Client: An aspartate sits beside exposed isoleucines on the strands of my target, holo-[acyl-carrier-protein] synthase from Actinomycetota.

Target sequence: MKVGIDLIEIARVQRVLSRHASFRERVFTDAERTYCDSRRNPAQHYAARFAGKEAIGKALGCGAEWRWREIEIAGRPKPGVRLSGWTQAWGERVGAGQIDLSMTHSRELAAAIAIVADKP

Starting minibinder: GEDEDEKEKRKRKLRAEMYALMKEFMEEVEEYVKKKGVNSEELMKKLARMMPAFLKFFDADDPEEMEKLMKEFEKMMKEMINQ

This is the structural model for those sequences.
Amino acid sequence: MKVGIDLIEIARVQRVLSRHASFRERVFTDAERTYCDSRRNPAQHYAARFAGKEAIGKALGCGAEWRWREIEIAGRPKPGVRLSGWTQAWGERVGAGQIDLSMTHSRELAAAIAIVADKP
Amino acid sequence: GEDEDEKEKRKRKLRAEMYALMKEFMEEVEEYVKKKGVNSEELMKKLARMMPAFLKFFDADDPEEMEKLMKEFEKMMKEMINQ
């Protein structure tokens, strides 16, 4: 069992989303963007998912950099985690089982905790 | 009260201490899990309960409140590990 945690300033994520062309599409899947853009405060939901991807990458031992879209946080009522591409193959190679995720935010911060179980 | 520069220096010091505390706690959690064989659902419930206190610390503007919240968080950490 491996644990990852990440915290990020919501304002930092908001600035990156507004200042860097295509970052939004490079990091977030269509489903993630559709959900976040529908919320009252999109930036905090984007920040939570970014922190979630980073936490999951840490727990997997591979990071999320370059492959953020391969870690999709989507679904209702509780978002699930879906791996794809290289990240999915890495997870299989390291014996990763079920991935649990918790996301929360305050006024200034978004936080995520990821737990990657070992395969049975 | 404290002047604004001194208050800000104190808040930065407290934030650094809280980050260090969290980093050490995460190392202890990994050892705890290895020893006790805690399942992921139970661990997530415990960690998720602690996160509001952690975030509340960073939202606080008063160094005295920050110190109180950090002590409460440390107590929660110790209680979790000693189970």

How do they meet?

Consultant: That aspartate is the target's Asp100. Binder helix 1 lies against target Val3 and Ile5, while helix 2 runs from target Met1 across Ile115 and Ile113 to the loop at Ser106 and Arg107. All structures and binding effects here are computed, and none has been tested experimentally.

Client: Each round mutates the working design, the best binder so far. What does p.Leu47Glu do?

Consultant: It is predicted to weaken binding. Leu47, on helix 2, rests against target Ile113, and with glutamate the complex cannot be placed reliably. Burying a charge against a hydrophobic side chain is probably too costly.

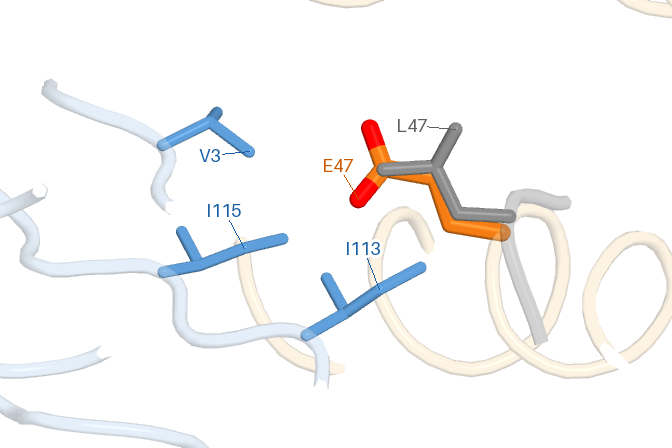
p.Leu47Glu near target Val3, Ile113 and Ile115, with the old side chain gray, the new one orange and target residues blue. Each close-up shows one of several predicted models, with close polar atoms joined by dashes; the text counts only contacts that most of the models share.

Client: And p.Met51Ile, a turn further along?

Consultant: Predicted binding is essentially unchanged. Methionine touches target Ile5 and Ile113, whereas isoleucine keeps only Ile113. Staying hydrophobic may be enough here, but with no gain, Met51 remains.

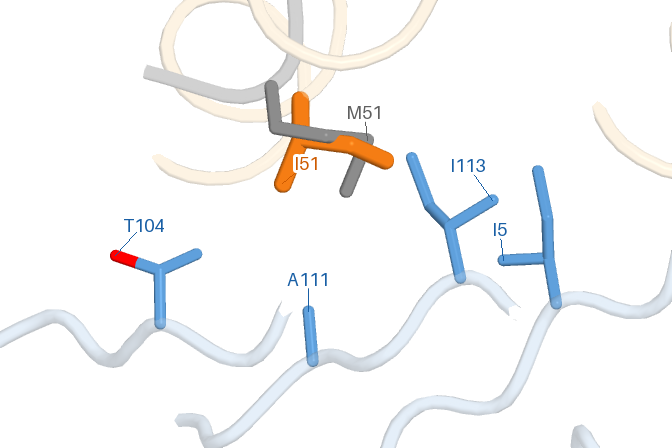
p.Met51Ile beside target Ile5, Thr104, Ala111 and Ile113.

Client: What about p.Met51Ser, p.Phe54Tyr and p.Phe58Tyr together?

Consultant: That variant underperforms in silico and has no dependable binding mode. The original residues cover target Ile5, Ile113, Leu7 and Leu109. Adding hydroxyls along this greasy stretch may be unfavorable, though no single mutation can be blamed.

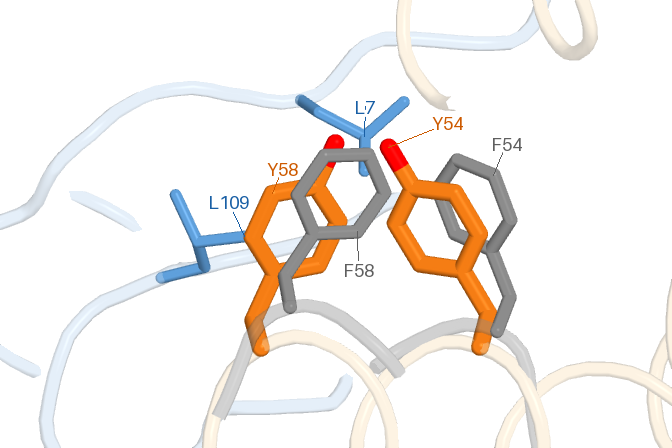
p.Phe54Tyr and p.Phe58Tyr with target Leu7 and Leu109.

Client: Suppose we combine p.Met22Phe, p.Leu43Tyr and p.Asp59Ser.

Consultant: The trio is expected to reduce affinity, and the model settles on no clear arrangement. Met22 and Leu43 normally contact target Ile5 and Ile115, respectively, while Asp59 hydrogen-bonds to target Ser106. Crowding by the rings or disturbed loop contacts could be responsible.

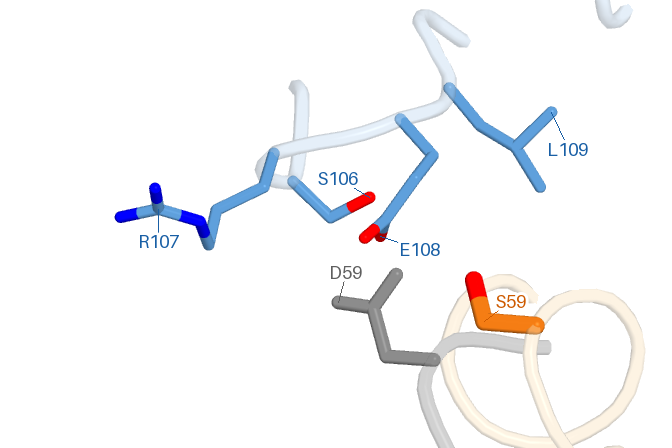
p.Asp59Ser beside target Ser106, Arg107, Glu108 and Leu109.

Client: How does p.Glu30Asn fare, on helix 1?

Consultant: It is predicted to strengthen binding. Glutamate only grazes target Val3, but asparagine lies against it and hydrogen-bonds to its backbone. A short, neutral amide can both donate and accept hydrogen bonds, which plausibly suits an exposed strand. Asn30 joins the working design.

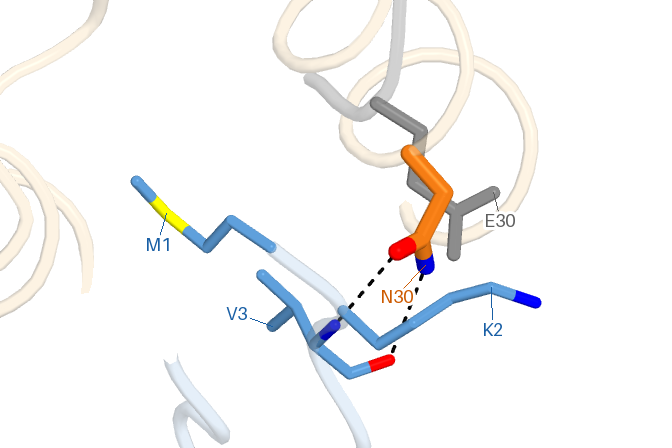
p.Glu30Asn with target Met1, Lys2 and Val3.

Client: What happens with p.Phe58Met?

Consultant: This is a poorer predicted binder. Both side chains touch target Leu109, but binder Arg15 loses its salt bridge to target Glu108, and binder Asn30 loses its packing against Val3. The rigid ring may help seat the whole binder, so it stays.

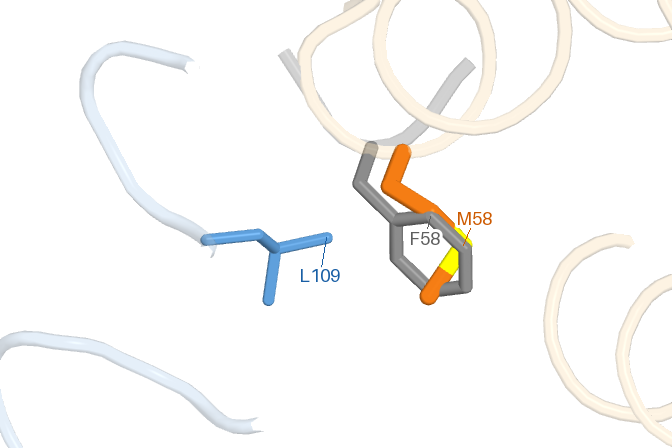
p.Phe58Met against target Leu109.

Client: And p.Ser40Arg, near the start of helix 2?

Consultant: It outperforms the working design in silico by a wide margin. Serine touches only target Met1. Arginine also reaches target Ile115 and Ala117, hydrogen-bonds to Gln98 and forms a salt bridge with Asp100. Its long stem and charged tip seem well matched to hydrophobic surface bordered by an acid. Arg40 is carried forward.

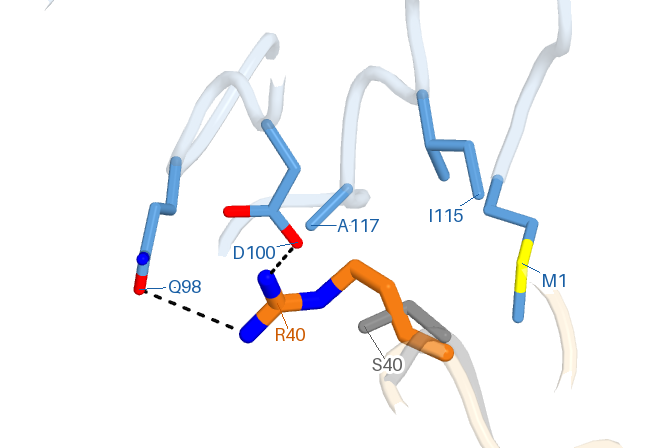
p.Ser40Arg among target Met1, Gln98, Asp100, Ile115 and Ala117.

Client: What does p.Arg15Leu do on helix 1?

Consultant: Affinity is expected to fall. Arginine pairs with target Glu108, while leucine finds no lasting partner. Losing that charge pair is the likely cost, and Arg15 is retained.

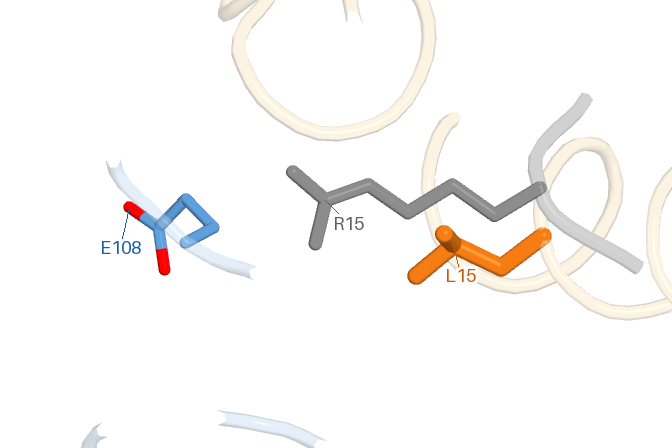
p.Arg15Leu near target Glu108.

Client: Consider p.Val33Phe, p.Val38Leu and p.Asp59His as a set.

Consultant: They are predicted to weaken binding sharply, leaving the binder's placement uncertain. Both valines contact target Met1, and Asp59 hydrogen-bonds to target Ser106 and the backbone of Arg107 and Glu108. Both ends of the interface change at once, so the cause cannot be located.

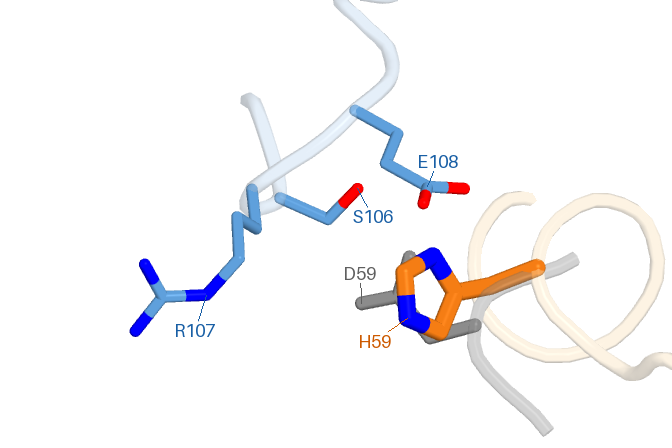
p.Asp59His beside target Ser106, Arg107 and Glu108.

Client: What about p.Leu55Gln, on helix 2?

Consultant: That gives a better predicted binder and becomes the working design. Leucine contacts target His105, Ser106, Leu109 and Ala111; glutamine keeps Ser106 and hydrogen-bonds to Thr104. Meanwhile, binder Arg15 switches from target Glu108 to Glu9, and binder Tyr19 meets target Leu7. An amide may suit this hydroxyl-bearing patch, though those shifts could contribute too.

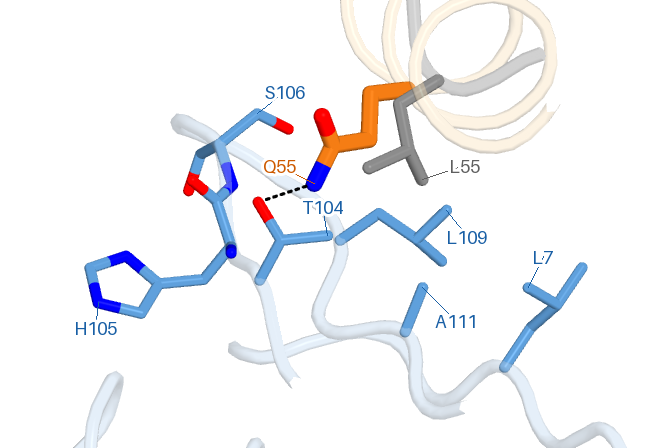
p.Leu55Gln with target Thr104, His105, Ser106, Leu109 and Ala111.

Client: And p.Val38Thr, in the loop between the helices?

Consultant: It is expected to reduce affinity greatly. Valine sits against target Met1, which threonine hardly reaches. Replacing a methyl with a hydroxyl may spoil a hydrophobic contact, but that alone scarcely explains so large an effect.

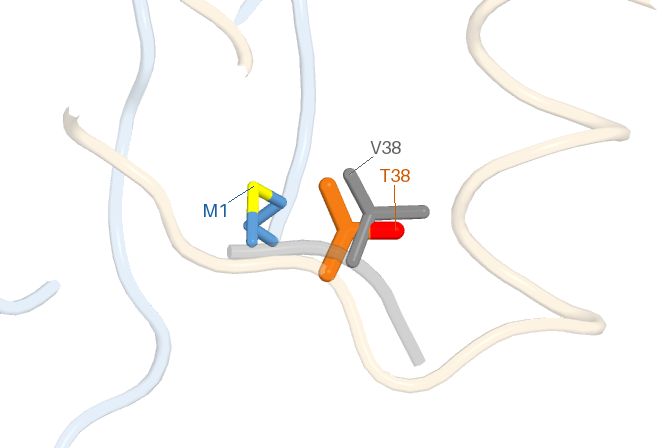
p.Val38Thr beside target Met1.

Client: How does p.Leu47Glu behave in the current design?

Consultant: It underperforms badly in silico. Leucine's contact with target Ile113 again gives way to an unresolved complex. The gains elsewhere apparently cannot offset a charge in this hydrophobic spot.

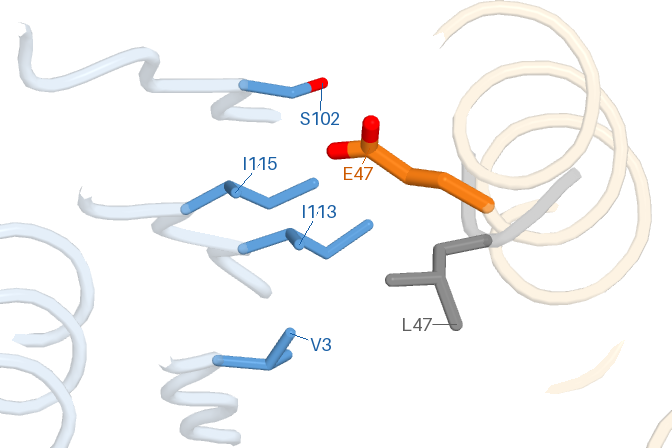
p.Leu47Glu, laid onto the earlier design's pose, with target Val3, Ser102, Ile113 and Ile115.

Client: What comes of p.Met44Phe?

Consultant: A much poorer predicted binder. Methionine spans target Asp100, Leu101, Ser102, Ile113 and Ile115. Phenylalanine misses Ile113, and binder Tyr19 and Phe58 lose contacts with target Glu9. A flexible chain probably follows this surface better than a stiff ring.

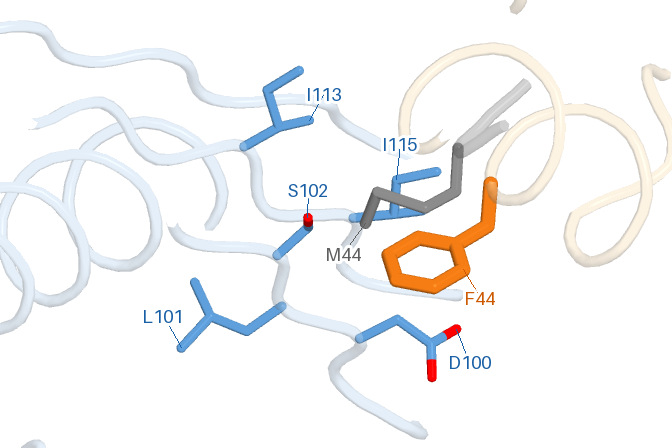
p.Met44Phe over target Asp100, Leu101, Ser102, Ile113 and Ile115.

Client: How about p.Tyr19Ala, p.Met26Glu and p.Gln55Met?

Consultant: Together they are predicted to weaken binding. Alanine gives up tyrosine's packing on target Leu7 and hydrogen bonds to Glu9. Glu26 trades packing on target Gly4 and Ile5 for a hydrogen bond to the Ile5 backbone and a salt bridge with Lys58. Met55 touches more surface but cannot keep the bond to target Thr104. The losses seem to outweigh the gains, though their shares are unknown.

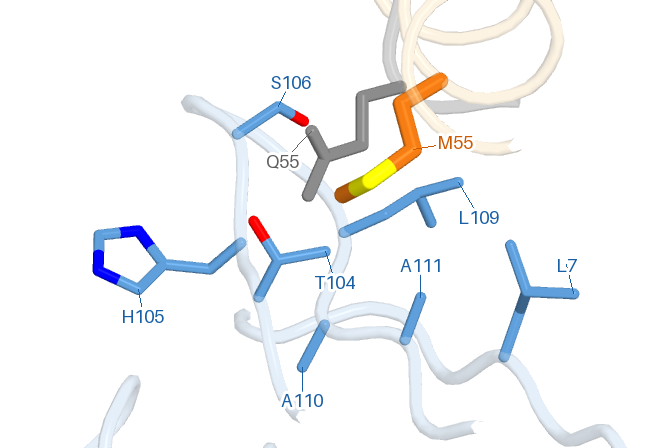
p.Gln55Met with target Thr104, His105, Ser106 and Leu109.

Client: And p.Leu43Phe alone?

Consultant: Expected affinity drops steeply. Leucine rests on target Ile115, while phenylalanine yields no trustworthy complex. The earlier variant with tyrosine here also lacked one, which suggests too little room for a ring.

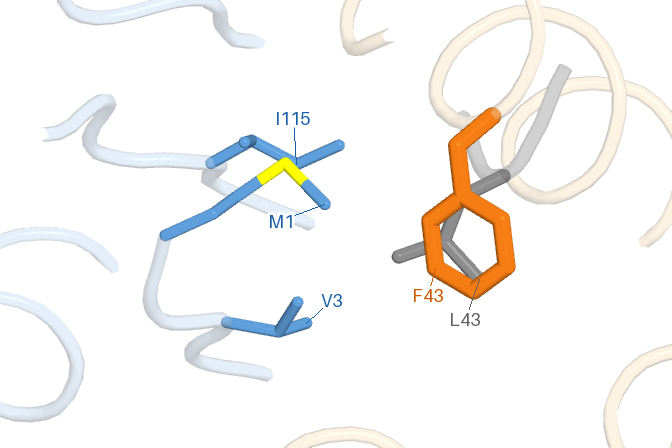
p.Leu43Phe near target Met1, Val3 and Ile115.

Client: What does p.Tyr19Arg do?

Consultant: It underperforms in silico. Arginine hydrogen-bonds to the backbone of target Leu7, but loses tyrosine's packing there and its bonds to Glu9. It also approaches target Arg12, where like charges may repel. Tyr19 stays.

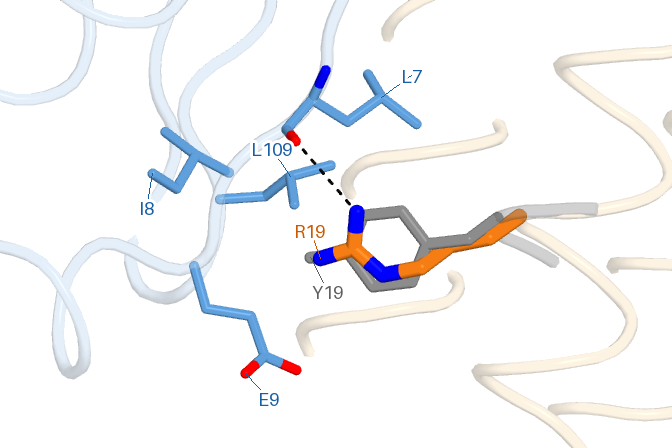
p.Tyr19Arg beside target Leu7, Ile8, Glu9 and Leu109.

Client: Take p.Arg15Ala, p.Met26Arg and p.Arg40Gln together.

Consultant: The result is a far poorer predicted binder. Ala15 loses the salt bridge to target Glu9, and Gln40 loses the one to Asp100. Arg26 keeps target Gly4 and Ile5 but no longer touches Lys58. The missing charge pairs are plausible causes, consistent with the single mutations at binder positions 15 and 40.

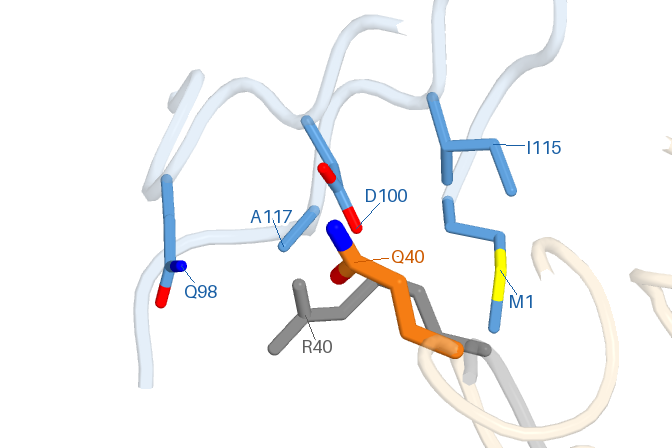
p.Arg40Gln among target Met1, Gln98, Asp100, Ile115 and Ala117.

Client: What about p.Met22Val, p.Ala48Lys and p.Gln55Asn?

Consultant: This combination is expected to enhance affinity and becomes the working design. Val22 preserves contact with target Ile5 and Leu7, and Lys48 lies against target Ser102, which alanine only brushes. Asn55 keeps target Ser106 without the Thr104 hydrogen bond, so that bond appears dispensable. Binder Met51 gains target Met103, Thr104 and Ala111, perhaps because shorter neighbors let it settle closer. No individual mutation can take the credit.

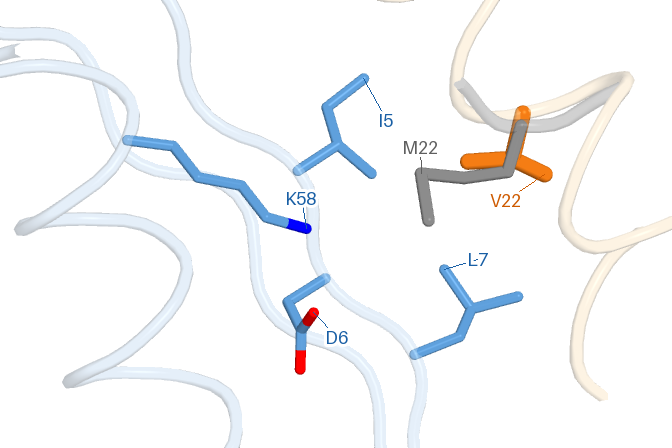
p.Met22Val with target Ile5, Asp6, Leu7 and Lys58.

Client: And p.Met51Thr?

Consultant: It is predicted to weaken binding severely. Methionine now covers target Ser102 through Thr104 and Ala111 through Ile113, whereas threonine just skims Thr104 and Ile113. Given that isoleucine was tolerated earlier, threonine is probably too small and polar.

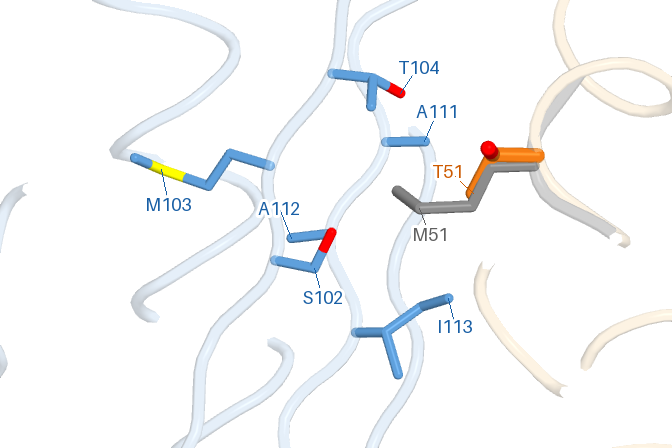
p.Met51Thr over target Ser102, Met103, Thr104, Ala111, Ala112 and Ile113.

Client: Which design is best overall?

Consultant: The one carrying p.Met22Val, p.Glu30Asn, p.Ser40Arg, p.Ala48Lys and p.Leu55Asn. It is a far better predicted binder than the starting design, with a confidently modeled interface.

Final sequence: GEDEDEKEKRKRKLRAEMYALVKEFMEEVNEYVKKKGVNREELMKKLKRMMPAFNKFFDADDPEEMEKLMKEFEKMMKEMINQ

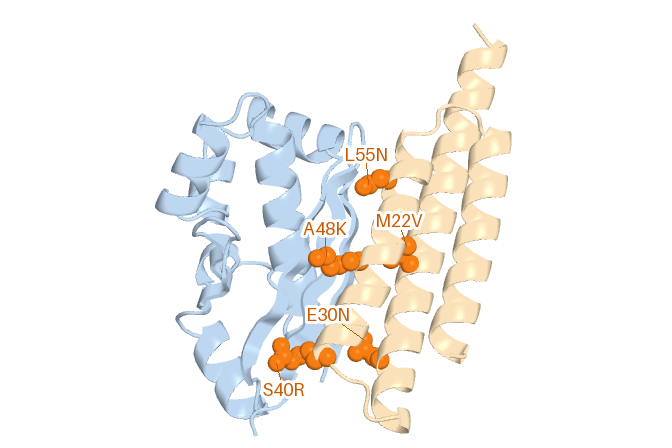
The final complex, with the target pale blue, the binder pale orange and side chains that differ from the start as orange spheres.

Client: So what does this target want?

Consultant: The predictions favor a hydrophobic center, with binder Leu43, Met44, Leu47 and Met51 over the strands bearing target Ile113 and Ile115. Binder Val38 near target Met1 and Phe58 near target Leu109 support the two ends.

Around that center, they favor matched polar side chains: binder Arg40 for target Asp100, which brings the largest predicted gain, Asn30 for the backbone of target Val3, Arg15 and Tyr19 for target Glu9, and an amide at binder position 55 beside target Ser106. Binder Asp59 bonds to that loop, though it is never mutated alone.

They disfavor rings at binder positions 43 and 44, an acid at 47, small polar residues at 38 and 51, and removing the arginines that pair with the target's acids.